# Refining a nanobody against an AlpA family transcriptional regulator, trial by trial

The target is an AlpA family transcriptional regulator from Pseudomonadota.

Target sequence: MIEDRYIRIKELAVMLSIGKSTIYRLVQENKFPKQIKLTERTAVWRLSVINAWVTEKENIQTVRNPQL

Starting nanobody, numbered sequentially along the chain: EVQLVESGGGLVQPGGSLRLSCVGSGRILRNGIAGWYRQAPGQEPEFLARIFFLNNTHYADSVKGRFTISRDLAKSTVYLQMDYLKPEDTAVYYCNALDVEQFPFAWGQGTQVTVSS

Here is the predicted structure of the unmutated complex.
């Protein structure tokens, strides 16, 4: 079962195998979902939002002719 | 350039099992996000499973408890174990792989799975 949960920047960087600064740069460039600021020092993302973003980037609306 | 090749499809009776493999060149299956989709004729593609780094996984409700995605980093291979197969699972199965910074990366050519008596 997928349980929605908050993911902090450290875990997200590990999960995506990229650096924290890269994540923030992608957010600033509007290439990654914006964080939710729970406090001045606590930024999180929802797991459901991360999965939706991955699905969107997979460009899967028409798989009958997948790109090679 | 990255290429993905699916294998392990075939004909199986209802209730049976199959293990699909997705083999990739380069680093994409070692460092990237990998997933499985399927498409039956005349239908939209259906998401099945996704695996993130350190084996964080995500499944569609339609296959939870029956399908398991896994990764073997040494072999640059991603698997989809499919148990308790039903005729409704009949489709072409595709793997994909994505790097977070470079999109799109790769899709495989597909492997046919047919579940029939």
């Amino acid at each position: 079962m997928i349980e929605d949960r908050y993911i902090r920047i450290k875990e997200l960087a590990v999960m995506l195998s990229i650096g924290k600064s890269t994540i923030y740069r992608l957010v600033q460039e509007n290439k990654f979902p914006k964080q939710i600021k729970l406090t001045e020092r606590t930024a999180v993302w929802r797991l459901s939002v991360i999965n939706a973003w991955v699905t969107e980037k997979e460009n899967i609306q028409t798989v009958r002719n997948p790109q090679l | 350039e990255v290429q993905l090749v699916e294998s392990g499809g075939g004909l199986v009776q209802p209730g049976g099992s199959l293990r699909l493999s997705c083999v990739g060149s380069g680093r994409i299956l070692r460092n990237g996000i990998a997933g499985w989709y399927r498409q039956a004729p005349g239908q939209e593609p259906e998401f099945l499973a996704r695996i993130f780094f350190l084996n964080n996984t995500h499944y569609a409700d339609s296959v939870k408890g029956r399908f398991t995605i896994s990764r073997d980093l040494a072999k640059s291979t991603v698997y989809l174990q499919m148990d308790y197969l039903k005729p409704e699972d009949t489709a072409v199965y595709y793997c994909n792989a994505l790097d977070v910074e470079q999109f799109p990366f790769a899709w495989g050519q597909g492997t046919q799975v047919t579940v029939s008596s």

Every structure below, and every verdict on binding, is a computed prediction that rests on a modelled interface, not a measurement.

## Trial 1: Arg30→Ser

The first replacement was Arg30→Ser, in the nanobody's CDR1. Arg30 made no lasting contact with the target. Following the replacement, the complex was predicted to be equally stable, so the starting nanobody remained the working design. Ser30 made no lasting contact either. A residue that touches nothing probably has little to lose, even when a positive charge disappears.

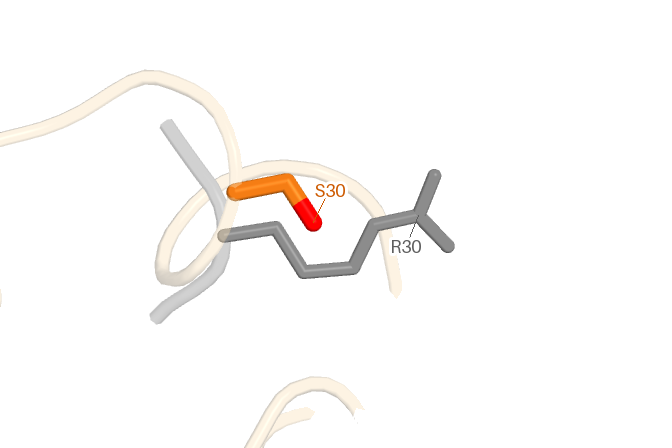
Close-up of Arg30→Ser, with the old side chain in gray and the new one in orange; no target residue is close enough to be drawn. Each close-up shows one of several predicted models, with close polar atoms joined by dashes; the discussion ignores those that don't recur across predictions.

## Trial 2: Arg50→Tyr with Phe103→Arg

Two replacements were made together. Arg50, in CDR2, hydrogen-bonded to the target's Asn51 and Thr55, packed against Val54 and formed a salt bridge with Glu58. Phe103, in CDR3, lay against the target's Trp53 and Lys57. The double variant looked like a worse binder than the working design, by prediction, and was not carried forward. The model could not place the new side chains reliably. Tyrosine cannot replace arginine's charge beside Glu58, and Arg103 would bring a positive charge near Lys57; either may have hurt, and the trial cannot separate them.

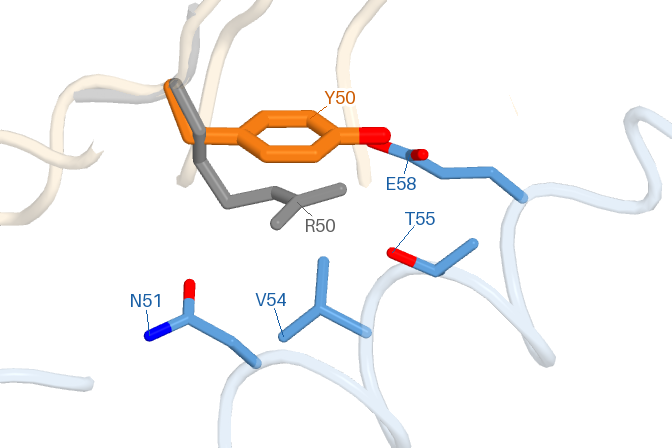
Close-up of Arg50→Tyr, laid onto the earlier design's pose, with target residues Asn51, Val54, Thr55 and Glu58.

## Trial 3: Phe53→Ala with His58→Lys

Both replacements were in CDR2. Phe53 packed against the target's Val14, Met15 and Ser17, and its backbone hydrogen-bonded to the backbone of Met15. His58 touched Ile2 and Asn51. With both changes, the interaction was predicted to be reinforced, and the pair entered the working design. Ala53 kept the backbone hydrogen bond and touched only Met15; Lys58 touched only Asn51. Elsewhere, the binder's Phe103 reached the target's Lys31, and its Trp107 reached Val63. Since the two edited positions lost contacts, their own packing does not explain the gain, and the credit cannot be divided between them.

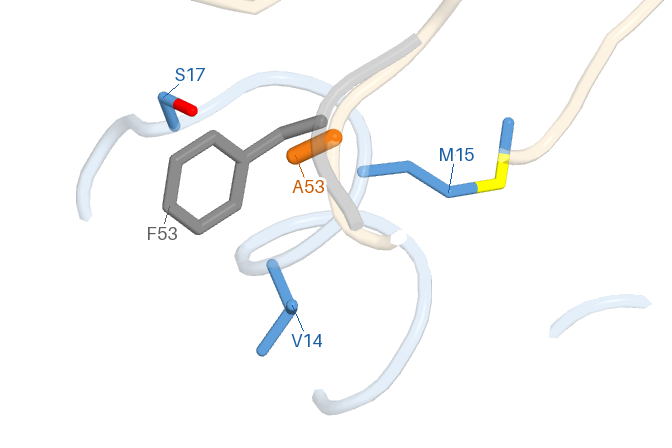
Close-up of Phe53→Ala, with target residues Val14, Met15 and Ser17.

## Trial 4: Leu54→Asn

Leu54, also in CDR2, packed against the target's Val14. Following its replacement by asparagine, the complex was predicted to be more stable, and Asn54 joined the working design. Asn54 touched both Val14 and Met15. Other contacts were lost, however: the binder's Ile33 with Leu16, Ala53's packing on Met15, and Leu98 with Trp53. The model thus favored a polar side chain here, but the contacts give no clear reason.

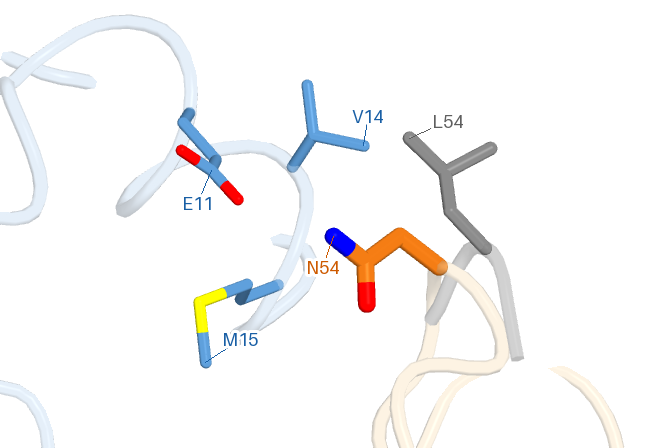
Close-up of Leu54→Asn, with target residues Glu11, Val14 and Met15.

## Trial 5: Glu101→Ala

Glu101, in CDR3, packed against the target's Thr22 in the working design. The Glu101→Ala variant looked like neither a better nor a worse binder, according to the prediction, and the working design stayed as it was. Ala101 only grazed Ile18, and the binder's Tyr94 and Trp107 lost their contacts with Pro66 and Val63. Glu101 formed no salt bridge with the target in this pose, which may be why its charge could be spared.

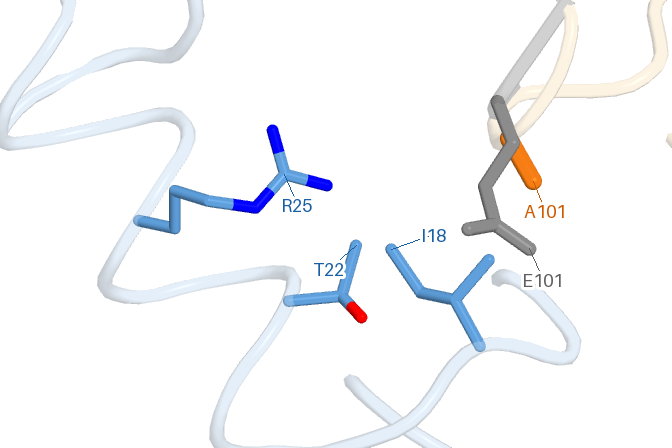
Close-up of Glu101→Ala, with target residues Ile18, Thr22 and Arg25.

## Trial 6: Arg50→Gly

Here Arg50 was replaced alone. It still hydrogen-bonded to the target's Asn51 and Thr55, packed against Val54 and paired with Glu58. Due to the change to glycine, the interaction was predicted to be severely undermined, and Arg50 was kept. No dependable placement emerged for the variant. Glycine has no side chain with which to replace the charge or the hydrogen bonds, a likely reason for the large loss.

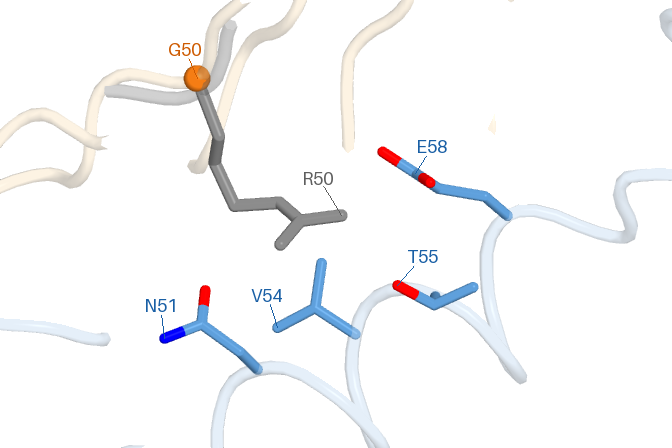
Close-up of Arg50→Gly, laid onto the earlier design's pose, with target residues Asn51, Val54, Thr55 and Glu58.

## Trial 7: Arg30→Ser

The CDR1 replacement Arg30→Ser was tried again, now in a working design carrying Ala53, Asn54 and Lys58. Arg30 still had no lasting contact with the target. The complex was predicted to be equally stable, and Arg30 was retained. Ser30 also stayed clear of the target, which fits the idea that this side chain matters little to the interface.

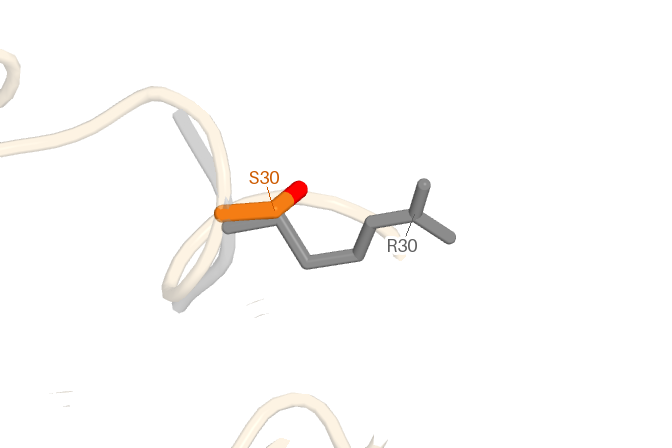
Close-up of Arg30→Ser in the later design; no target residue is close enough to be drawn.

## Trial 8: Arg50→Leu with Val100→Arg

Arg50 had the same four target partners as before: Asn51, Val54, Thr55 and Glu58. Val100, in CDR3, packed against the target's Leu16, Ile18 and Trp53. The double variant looked like a far worse binder than the working design, by prediction, and was set aside. Its new contacts could not be modelled with confidence. Leucine removes a charge near Glu58, while Arg100 puts one among largely hydrophobic residues; both are plausible causes, and neither can be singled out.

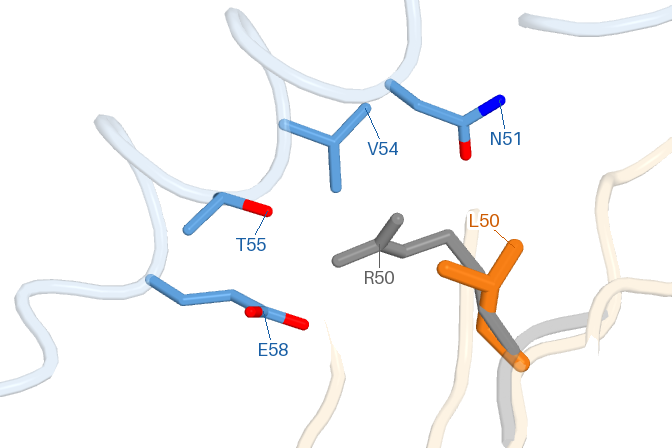
Close-up of Arg50→Leu, laid onto the earlier design's pose, with target residues Asn51, Val54, Thr55 and Glu58.

## Trial 9: Lys58→Thr

Lys58, in CDR2, packed against the target's Asn51. With threonine in its place, the interaction was predicted to be undisturbed, and the working design kept its lysine. Thr58 packed against Asn51 and also hydrogen-bonded to it. The binder's Phe105 gained Gln61, while Tyr37 lost Ile60, Phe52 lost Val54 and Tyr94 lost Pro66. Threonine is polar too, which may be enough beside Asn51.

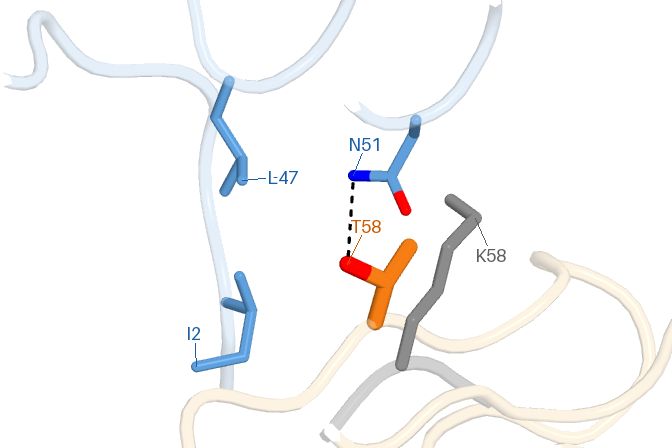
Close-up of Lys58→Thr, with target residues Ile2, Leu47 and Asn51.

## Trial 10: Phe52→Arg with Phe105→Thr

Phe52, in CDR2, packed against the target's Met15, Leu16, Ile50, Asn51 and Val54. Phe105, in CDR3, lay against Lys57, Glu58 and Asn59. Following the two replacements, the complex was predicted to be far less stable, and both phenylalanines were kept. The variant's contacts could not be resolved. A charged residue at 52 would sit poorly among mostly hydrophobic neighbors, and threonine at 105 gives up an aromatic ring, but the shares of blame are unknown.

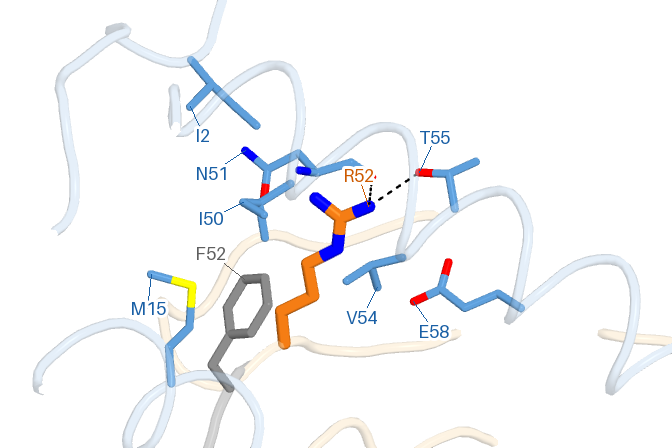
Close-up of Phe52→Arg, with target residues Ile2, Met15, Ile50, Asn51, Val54, Thr55 and Glu58.

## Trial 11: Asn31→Ile

Asn31, in CDR1, only brushed the target's Leu16 and Ser17. The Asn31→Ile variant looked like a better binder than the working design, by prediction, and Ile31 was carried forward. The new side chain brushed the same two residues. Elsewhere, the binder's Phe105 gained Val54, while Tyr94 lost Pro66 and Val100 lost Trp53. Isoleucine's hydrophobic character may suit the neighborhood of Leu16, though contacts this light explain little.

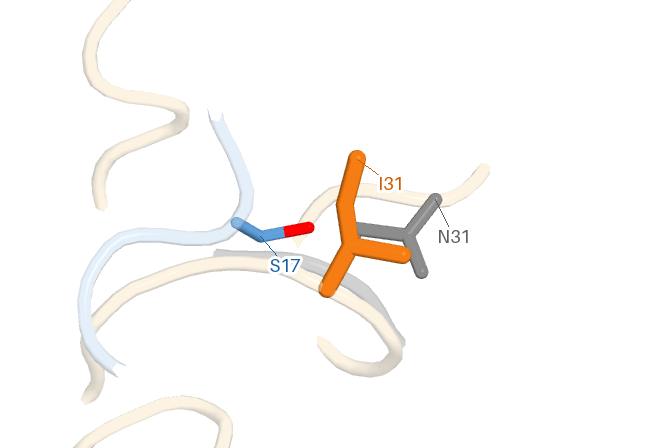
Close-up of Asn31→Ile, with target residue Ser17.

## Trial 12: Phe103→Leu

Phe103, in CDR3, packed against the target's Trp53 and Lys57. Due to its replacement by leucine, the interaction was predicted to be undisturbed, and phenylalanine stayed in the working design. Leu103 held no lasting contact with the target. The ring's packing therefore seems to contribute little in the model.

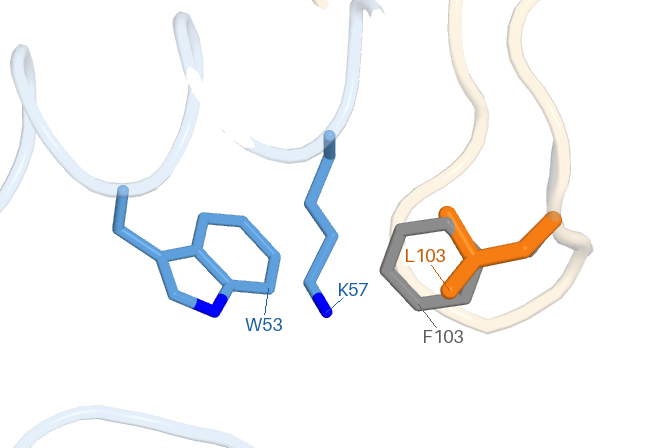
Close-up of Phe103→Leu, with target residues Trp53 and Lys57.

## Trial 13: Phe105→Tyr

Phe105, in CDR3, now packed against the target's Val54, Lys57 and Glu58. Following its replacement by tyrosine, the complex was predicted to be less stable, and Phe105 was kept. Tyr105 lost its lasting hold on the target, although the binder's Val100 regained Trp53. Tyrosine keeps the aromatic ring but adds a polar hydroxyl, which may be unwelcome here.

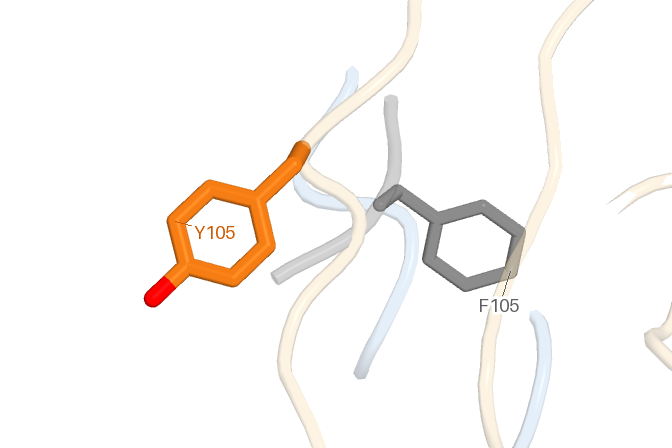
Close-up of Phe105→Tyr, with the old binder laid onto the new pose; no target residue is close enough to be drawn.

## Trial 14: Ile31→His

Ile31, in CDR1, brushed the target's Leu16 and Ser17. The Ile31→His variant looked like a worse binder than the working design, by prediction, so isoleucine stayed. His31 brushed the same residues. The binder's Val100 gained Trp53, but Glu101 lost Ile18 and Phe105 lost Val54. Histidine is more polar than isoleucine, a possible reason for the loss.

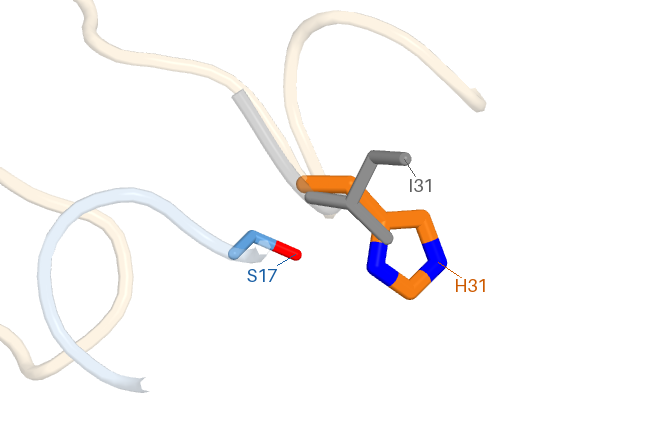
Close-up of Ile31→His, with target residue Ser17.

## Trial 15: Lys58→Leu

Lys58, in CDR2, still packed against the target's Asn51. With leucine there, the interaction was predicted to be undermined, and lysine was kept. Leu58 touched Ile2 as well as Asn51, but the whole pose shifted. Ala53 gained Ser17, Asn96 packed on Glu58 and Val100 gained Trp53; in exchange, Arg50 lost its hydrogen bond to Thr55, and Phe52 lost Ile50 and Asn51. A hydrophobic side chain may suit polar Asn51 less well than lysine or threonine.

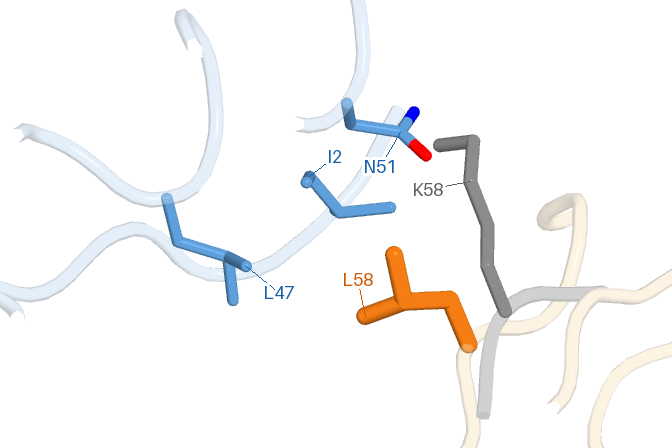
Close-up of Lys58→Leu, with target residues Ile2, Leu47 and Asn51.

## Trial 16: Phe52→Leu

Phe52, in CDR2, was replaced alone. It packed against the target's Met15, Leu16, Ile50, Asn51 and Val54. Following the change to leucine, the complex was predicted to be far less stable, and Phe52 remained. The variant gave no trustworthy set of contacts. Leucine is also hydrophobic, but it is smaller and lacks the ring, so it probably fills this site less well.

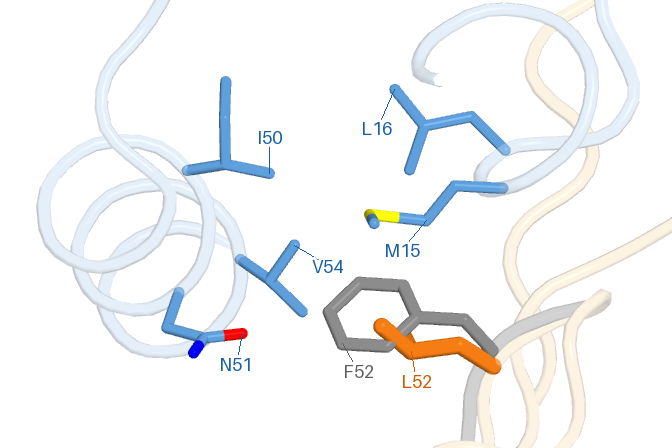
Close-up of Phe52→Leu, with target residues Met15, Leu16, Ile50, Asn51 and Val54.

## Trial 17: Arg50→Ser

Arg50 kept its hydrogen bonds to the target's Asn51 and Thr55, its packing on Val54 and its salt bridge with Glu58. The Arg50→Ser variant looked like a far worse binder than the working design, by prediction, and was not adopted. Serine's contacts could not be placed reliably. Serine is polar but short and uncharged, so it probably cannot stand in for arginine.

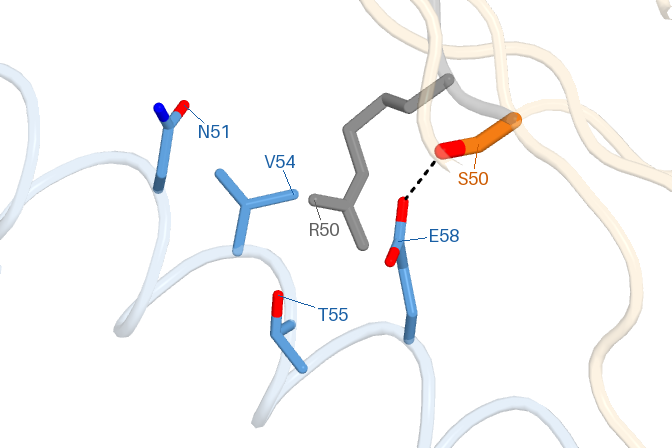
Close-up of Arg50→Ser, with target residues Asn51, Val54, Thr55 and Glu58.

## Trial 18: Arg50→Lys

The next replacement at this CDR2 position, Arg50→Lys, kept the positive charge facing the same partners: Asn51, Val54, Thr55 and Glu58. The interaction was nonetheless predicted to be severely undermined, and arginine stayed. Again, no reliable contacts were available. Charge alone was evidently not enough in the model; arginine's larger head group, with more capacity for hydrogen bonding, may be what lysine lacks.

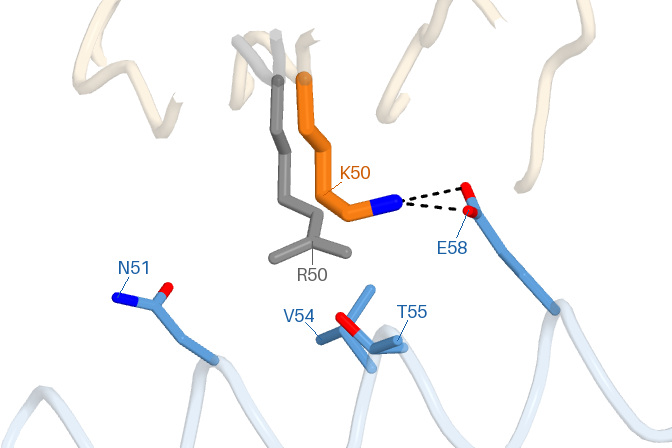
Close-up of Arg50→Lys, with target residues Asn51, Val54, Thr55 and Glu58.

## Trial 19: Leu29→Asp with Phe103→Leu

Leu29, in CDR1, had no lasting contact with the target, while Phe103, in CDR3, packed against Trp53 and Lys57. Following both replacements, the complex was predicted to be equally stable, and the working design was unchanged. Asp29 grazed Ser17, Leu103 kept Lys57 but not Trp53, and the binder's Asn54 lost Val14. These positions probably carry little of the interface, so modest changes there cost little.

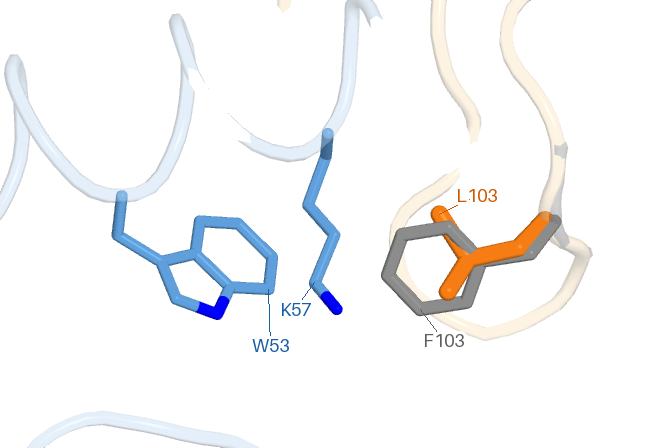
Close-up of Phe103→Leu, made together with Leu29→Asp, with target residues Trp53 and Lys57.

## The final design

The best design overall was the one reached in trial 11, which carries Ile31, Ala53, Asn54 and Lys58. It is predicted to bind far better than the starting nanobody, though the model is only moderately confident of its interface.

Final sequence: EVQLVESGGGLVQPGGSLRLSCVGSGRILRIGIAGWYRQAPGQEPEFLARIFANNNTKYADSVKGRFTISRDLAKSTVYLQMDYLKPEDTAVYYCNALDVEQFPFAWGQGTQVTVSS

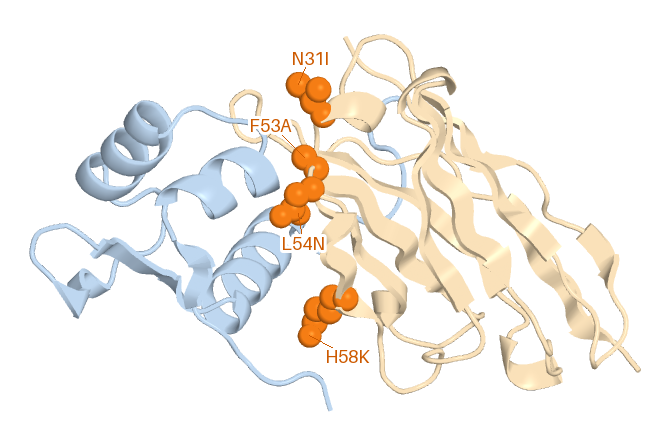
The whole final complex, with the target in pale blue, the binder in pale orange, and the side chains that differ from the start as orange spheres.

## What this target wants from a binder

The predictions favor arginine at position 50 above all, facing the target's Asn51, Val54, Thr55 and Glu58. Glycine, serine and lysine each failed there alone, so neither polarity nor positive charge suffices. Position 52 favors phenylalanine against Met15, Leu16, Ile50, Asn51 and Val54; even leucine was much worse. Position 105 favors phenylalanine over tyrosine near Val54, Lys57 and Glu58.

Around these anchors, the predictions favor isoleucine over asparagine or histidine at 31, and asparagine over leucine at 54. Beside Asn51, position 58 accepts lysine or threonine but not leucine. Alanine at 53 was tested only together with Lys58, so its own value is unknown.

Positions 30, 101 and 103 tolerated the smaller side chains tried, and so leave room for other aims. Arginine at 100 or 103 appeared only in poor pairs that also lost Arg50, so caution about charge there is reasonable but unproven. Tyr37 and Asn96, which hydrogen-bond to Glu58 in the final model, were never tested.